Our target is the OBG-type G domain of the GTPase Obg from Dechloromonas aromatica: ADVGLLGLPNAGKSTLIRAISSARPKVADYPFTTLHPNLGVVRVDDEKSFVMADVPGLIEGAADGAGLGIRFLKHLQRTRILLHLVDIAPIDPDSDPVRDAKAIVGELIKHDPDLANKPRWLVLNKLDLIPEEDREAAVKNFIKAYKKATKYDGPVFPIAAINGEGTKPLIYAISEALE

We start from this 94-residue minibinder: EVPIFINEDEDGNPINMLAFFEDKDGEDYYVTANIYESDDPDTDDVIVEIFLIKDDPKNKIIYEETLTFPAGTSPEEKKAAIEKAARRIIKKYQ

The two are predicted to dock like this:
């Protein structure tokens, strides 16, 4: 895959892959935390495409050692960009998106430090669950807290994968970076 | 025989497919699919775009084909057709 996805099972990884890899996304979002990694071909235009992969077991320590998991890890060694997908509007009031995002990066570093050294872009998902007038502040507040907690200095892409909002700038940024 | 993995939704419908194999020269490939509903308002067809991709840093698409399933096609029929197409591609390039 050209691009690997990181994030909690409910961060919207499958939704994003389906939203940008087809003309009409599937109706149901399917959290991809199983033994069968999700892959999608993303068409940028008639002549350009790239491959995006969900990284389901790498972060969570895939317990069974299923053969596809090992092959998927080998495939990830060819990944050039990681997208760290974060649910910025969790329903559970006890959730802490900054803490959870930091923890996922910590698990990546622990399990595969070479993969952790690849460029990693922050993607803030589920803007659709935040009133439009509050979105700018929510994004700013998350970035400020996340930078303080992690020293992150990379690009940030606010999106709503379920309806495609913000995904075109992300796709074009990826395509430009892979050239 | 090359394993083909088909992930399914709650109703057993295929949502993606993945298979990895080597050709005779030791080059790595994979077969995968984008699966989605048609954007034609007159139909509820399911579209399956199947891709053969060389598993190297360039991830170049080597071959692709499309299957179309009318509404009401059973999950088992769709999975069988996807697996059959994937096996044909693997045999041709393996």

At the site, the binder's strands meet target strand residues L39, V41 and R43, along with target L68 and a helix carrying R71, H75 and R78. Binder loops reach toward target H36 and its neighbours. All structures and binding effects here come from a computer prediction, and none from an experiment. Each variant is built on the best design so far, which we call the parent, and compared with it.

We begin with I15->F, N16->G and I82->V, which together leave predicted affinity about the same. In a binder loop, F15 keeps the contact with target R18 and adds F32, while G16 gives up the hydrogen bond to target N38. Helix position 82 stays off the interface. The binder repositions, and gains may offset losses.

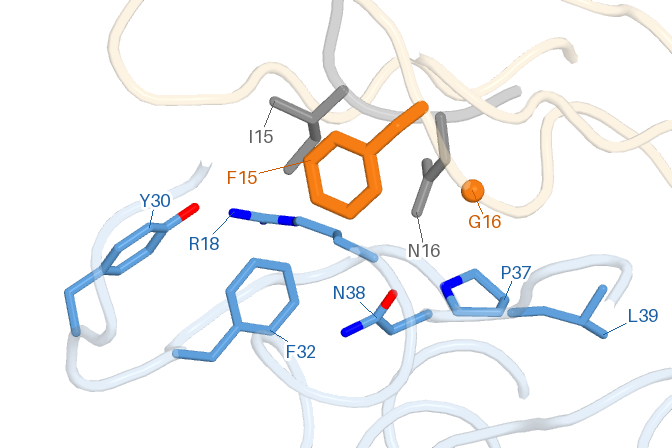
I15->F and N16->G near target R18, F32 and N38, with old side chains in gray, new ones in orange and target residues in blue. These views use one predicted model apiece and draw its polar contacts as dashes; the text goes by what most predictions agree on, which may be fewer bonds.

With F5->Q and N34->Q, the predicted effect is probably negative. Binder loop residue Q5 still touches target L68 and adds a hydrogen bond to the backbone of G61. On the binder's second strand, N34 bonds to the backbones of target S21 and V41, but the longer glutamine loses S21. That may be the cost, though neither substitution is tested alone.

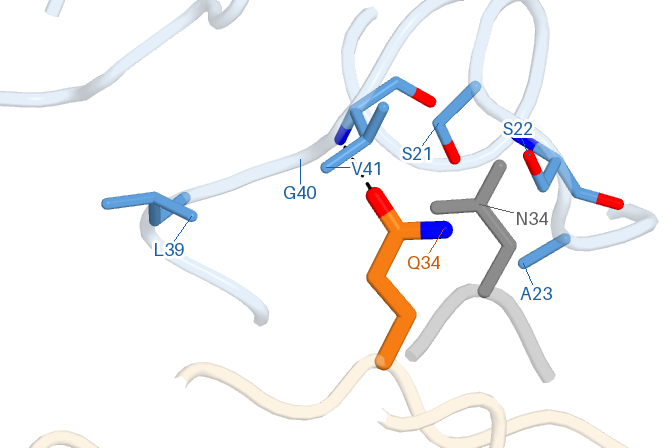
N34->Q beside target S21, G40 and V41.

F51->I, on its own, probably weakens the modelled interaction. From the binder's third strand, phenylalanine lies against target V41 and R43, whereas isoleucine reaches only V41. A flat ring can support a long arginine side chain, which a shorter, branched residue may do less well.

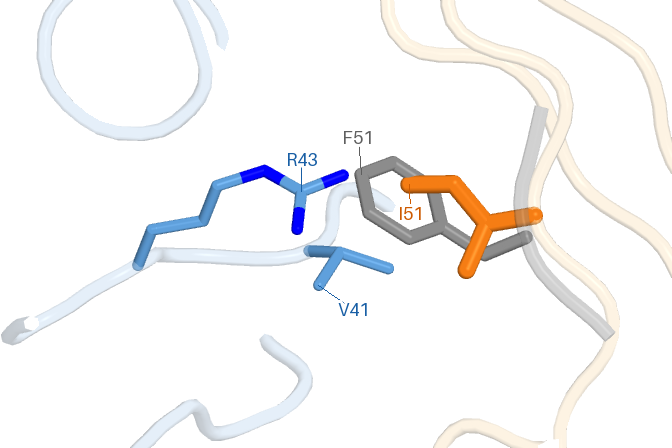
F51->I with target V41 and R43.

Now combine I15->G, N16->G and F51->Y, and predicted affinity probably decreases. The glycines give up the contact with target R18 and the hydrogen bond to N38, and may loosen the binder loop. The binder settles differently, with its Y51 touching target V41 but not R43, and its N34 letting go of target S21.

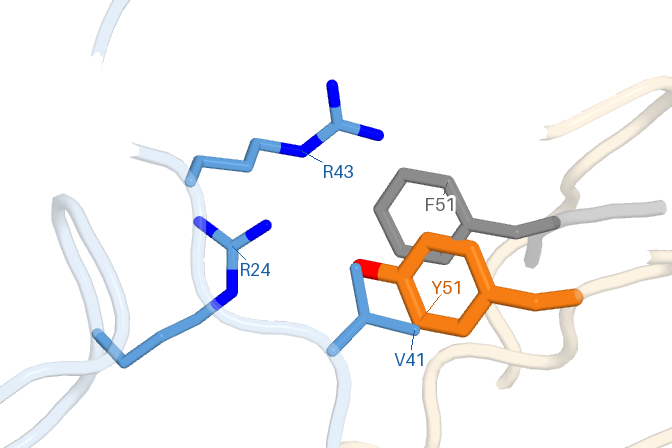
F51->Y with target R24, V41 and R43.

The pair N34->S and S38->Y is expected to hurt. This variant cannot be placed reliably on the target, so we have no new contacts to read. Serine may be too short to bridge target S21 and V41 as asparagine does, but a bulky tyrosine at binder loop position 38, previously off the interface, could also be responsible.

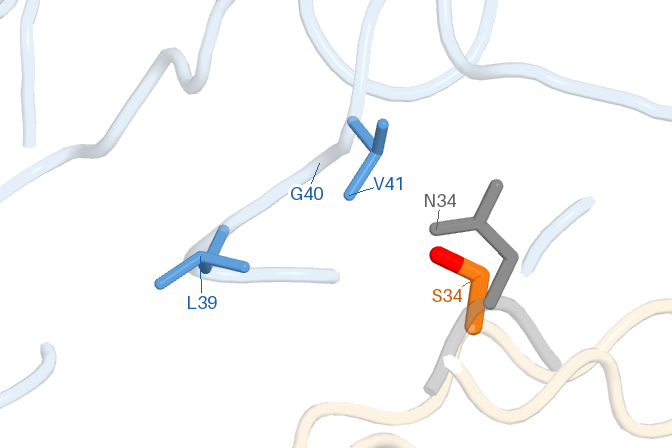
N34->S near target L39, G40 and V41, with the parent laid onto the variant's pose.

E37->D with E64->K makes little predicted difference. Binder D37 picks up a contact with target T33. On the binder's fourth strand, a salt bridge to target R43 gives way to a lysine lying against that same positive residue. We might expect repulsion to cost something; perhaps new contacts elsewhere compensate, or this bridge matters little.

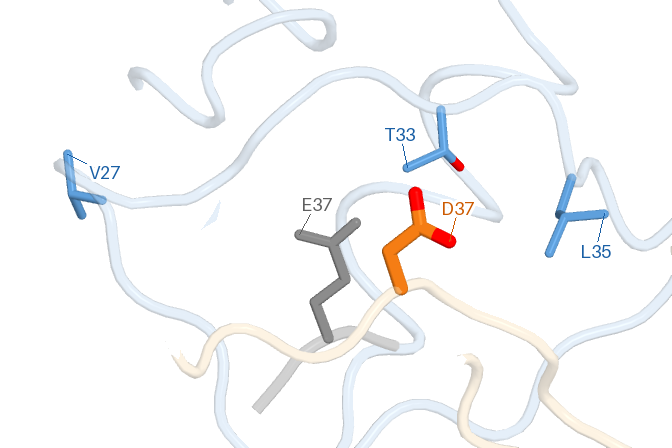
E37->D with target V27, T33 and L35.

For F5->L, D28->E and F51->Y, the predicted effect is roughly neutral. The binder moves, yet each position keeps its role. Its L5 still covers target L68, its longer E28 pairs with target R78 as well as K74, and its Y51 stays on target V41 and R43, now hydrogen bonding to the arginine. The added polar contacts bring no net gain.

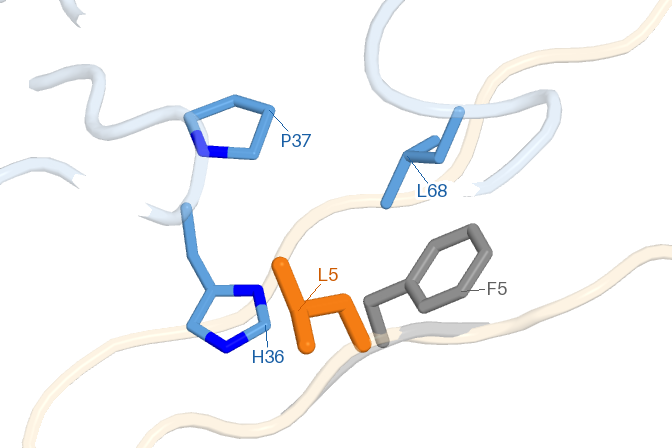
F5->L with target H36, P37 and L68.

Next come F20->L, D28->Y and D55->M, and the modelled interaction gets weaker. On the binder's first strand, L20 leaves target R71 and H75 for F72 and L76 as the complex rearranges. Replacing the binder's aspartates removes salt bridges to target K74 and R78. Although the new residues touch this basic helix, they probably suit it less well than acids do.

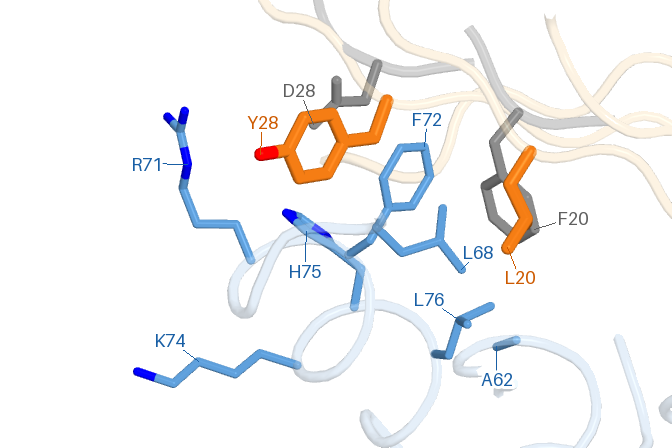
F20->L and D28->Y among target L68, R71, F72, K74 and H75.

With the single substitution P57->E, predicted affinity increases, and this variant becomes the parent. Both old and new loop residues only graze target D2, R78 and R80, so direct contacts do not explain the gain. A negative charge near the arginines may help, or the loop may relax without proline. Elsewhere, binder Y30 gains contact with target V51.

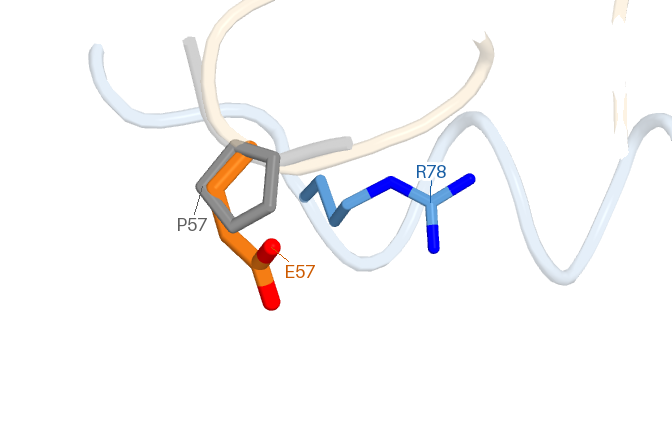
P57->E near target R78.

Adding E1->Q and I15->V has a slightly positive predicted effect, and both are carried forward. Binder position 1 remains clear of the target. Position 15, which in this parent rests against target F32, still does so as valine. The smaller side chain may fit more comfortably, but the contacts show no clear cause.

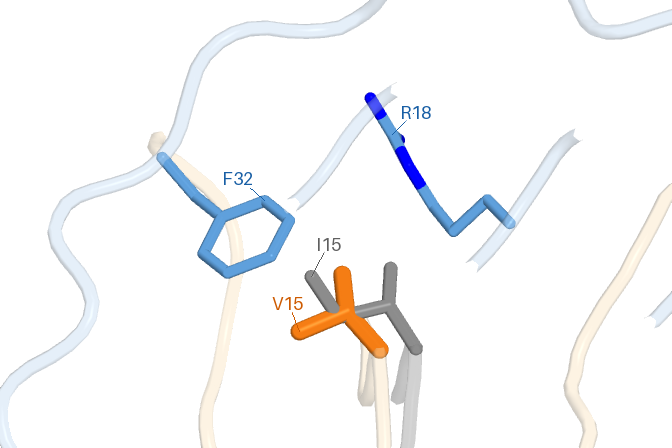
I15->V with target R18 and F32.

F5->Y and E37->V leave the modelled interaction much as it is. The binder's tyrosine lies against target H36 and L68 just as phenylalanine does, as we might expect of similar rings. Its V37 finds target K26 while its D39 loses target R24, apparently an even trade.

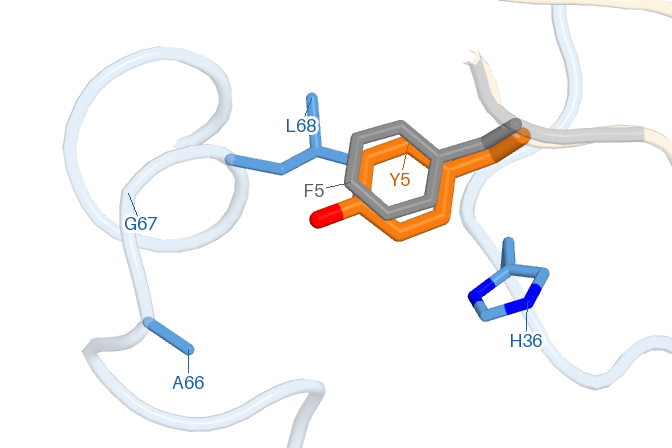
F5->Y with target H36, G67 and L68.

Pair F5->Y with N7->Q instead, and predicted affinity holds about steady. Binder Y5 now hydrogen bonds to the target backbone at G61, and Q7 does so at H36 and N38, where N7 simply touches H36. Meanwhile binder V15, N16 and L18 lose contacts, so the loop seems to rearrange its grip without tightening it.

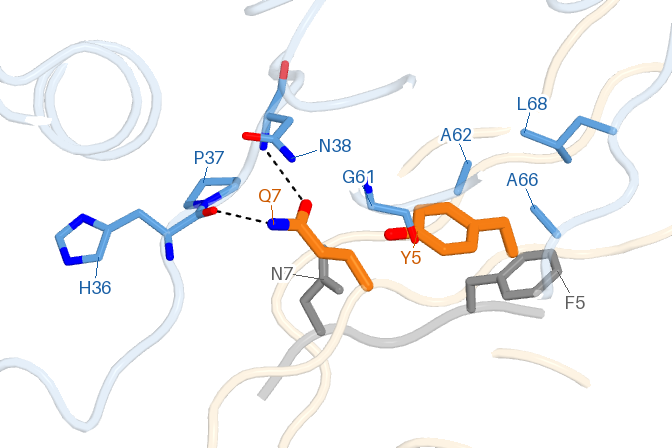
F5->Y and N7->Q among target H36, N38, G61 and L68.

N16->T is expected neither to help nor to hurt. Threonine stays against target N38 without the hydrogen bond that asparagine makes. Together with the neutral variant that carries glycine here, this suggests the bond is dispensable.

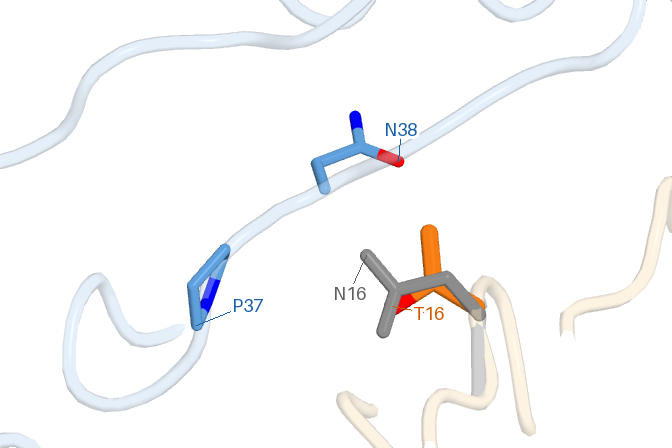
N16->T beside target P37 and N38.

The combination of F5->Y, E10->L and E83->A brings no appreciable predicted change. Binder Y5 keeps target H36 and L68, loop position 10 only brushes target P31 with either residue, and helix position 83 sits outside the interface. Binder N7 gains contacts, while binder D28 loses the salt bridge it makes to target R71 in this parent.

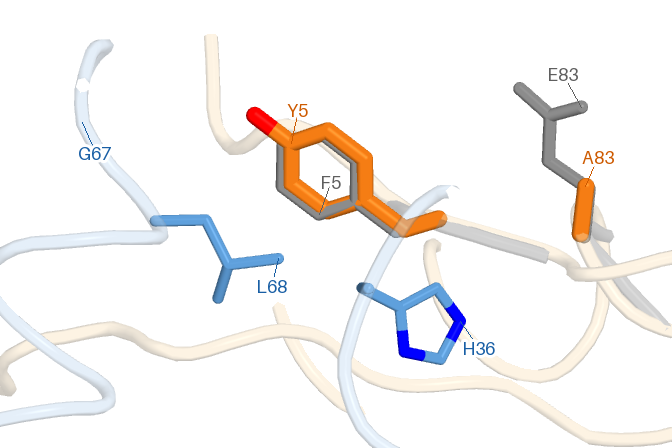
F5->Y and E83->A, with target H36, G67 and L68.

Now take T32->W, Y36->T and D55->M: predicted affinity decreases sharply, and no dependable binding arrangement emerges. In the parent, T32 sits just within reach of target L39 and V41, where tryptophan may not fit. The variant also removes the binder's ring against target S22 and A23, and its acid bonded to target H75 and R78. Any of these could contribute.

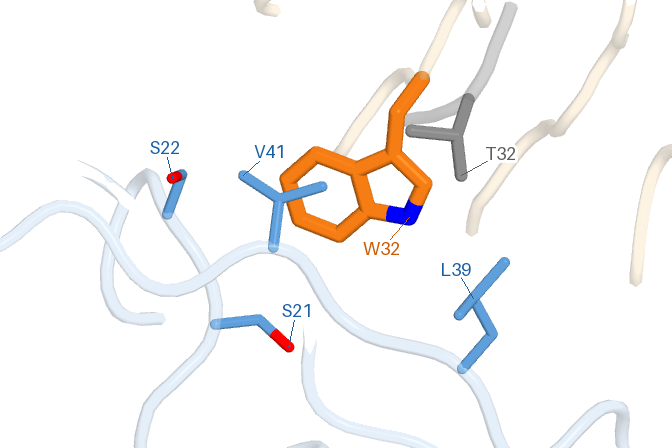
T32->W with target S21, S22, L39 and V41.

For M17->P alone, the predicted effect is negative. Neither residue holds a contact with the target, so the cause is probably indirect. Proline lacks a backbone amide hydrogen and suits strands poorly, and it may distort the binder's first strand. In keeping with that, binder F20 slips off target L68, and binder F5 off target H36.

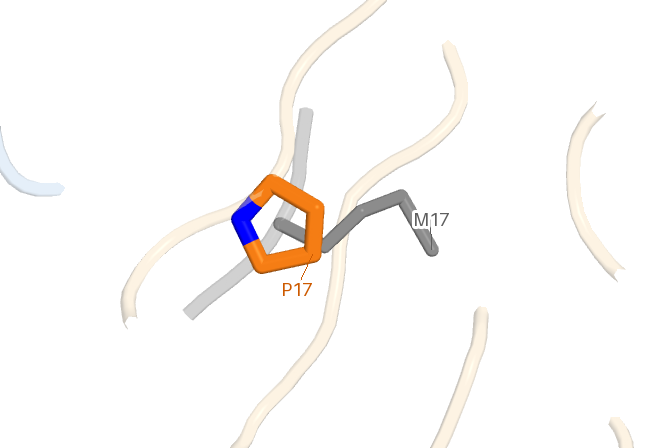
M17->P, with no target residue near enough to draw.

Further along that strand, F20->E weakens the modelled interaction. The parent's ring nestles among target L68, R71, F72 and H75. Glutamate touches R71 and hydrogen bonds to H75, but abandons the nonpolar L68 and F72. Even beside a basic helix, this position appears to need hydrophobic bulk more than charge.

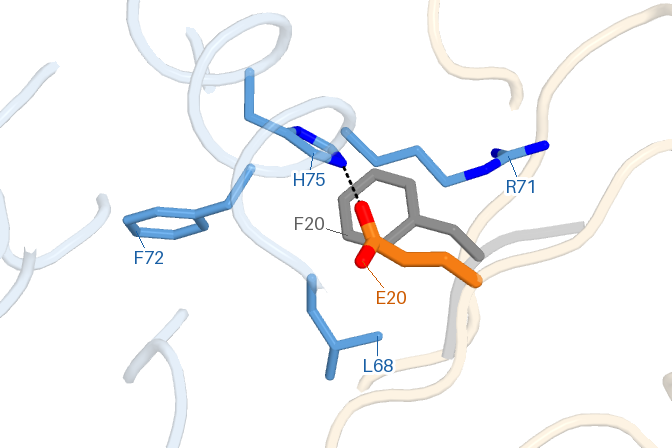
F20->E among target L68, R71, F72 and H75.

Together, E10->L, M17->A and A86->V are expected to help slightly, and the variant becomes the parent. Binder L10 settles against target P31, a nonpolar partner that glutamate only skims. Binder positions 17 and 86 stay off the target, while its N7 gains a hydrogen bond to the backbone of target L35 and its F20 loses target L68. Since E10->L also appears in a neutral variant, we cannot credit it alone.

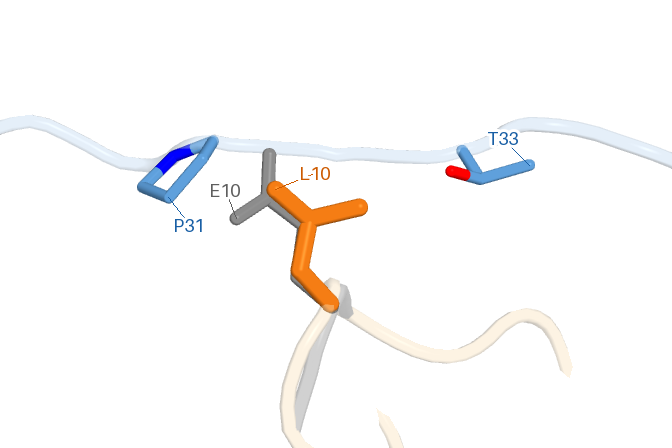
E10->L with target P31 and T33.

That variant is our best design overall, carrying E1->Q, E10->L, I15->V, M17->A, P57->E and A86->V: QVPIFINEDLDGNPVNALAFFEDKDGEDYYVTANIYESDDPDTDDVIVEIFLIKDDEKNKIIYEETLTFPAGTSPEEKKAAIEKAVRRIIKKYQ

Its modelled interaction is far stronger than the starting design's, and its interface is predicted with moderate confidence.

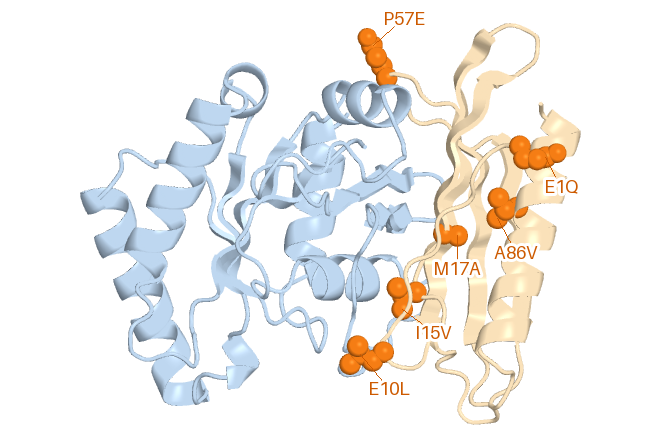
The final complex, with the target in pale blue, the binder in pale orange and side chains that differ from the start as orange spheres.

So what does this target want from a binder? The predictions favor keeping the central contacts and adjusting the edges. On the binder's strands, they favor an aromatic ring at position 20 against target R71, F72 and H75, and probably another at 51 across target V41 and R43. Binder L18 and Y30 cover target L39, though neither is varied. Asparagine at binder position 34 appears to suit the target backbone at S21 and V41, tyrosine at 36 the target's S22 and A23, and acids at 28 and 55 its basic helix, although this evidence comes from combined substitutions.

In the binder's loops, the predictions favor glutamate over proline at 57, accept several hydrophobic side chains at 5 against target L68, and accommodate nonpolar residues at 10 and 15. They disfavor proline at strand position 17 and an acid at 20. Less certainly, they argue against glycines at both 15 and 16, a bulky residue at 32, and losing the binder's aspartate at 55.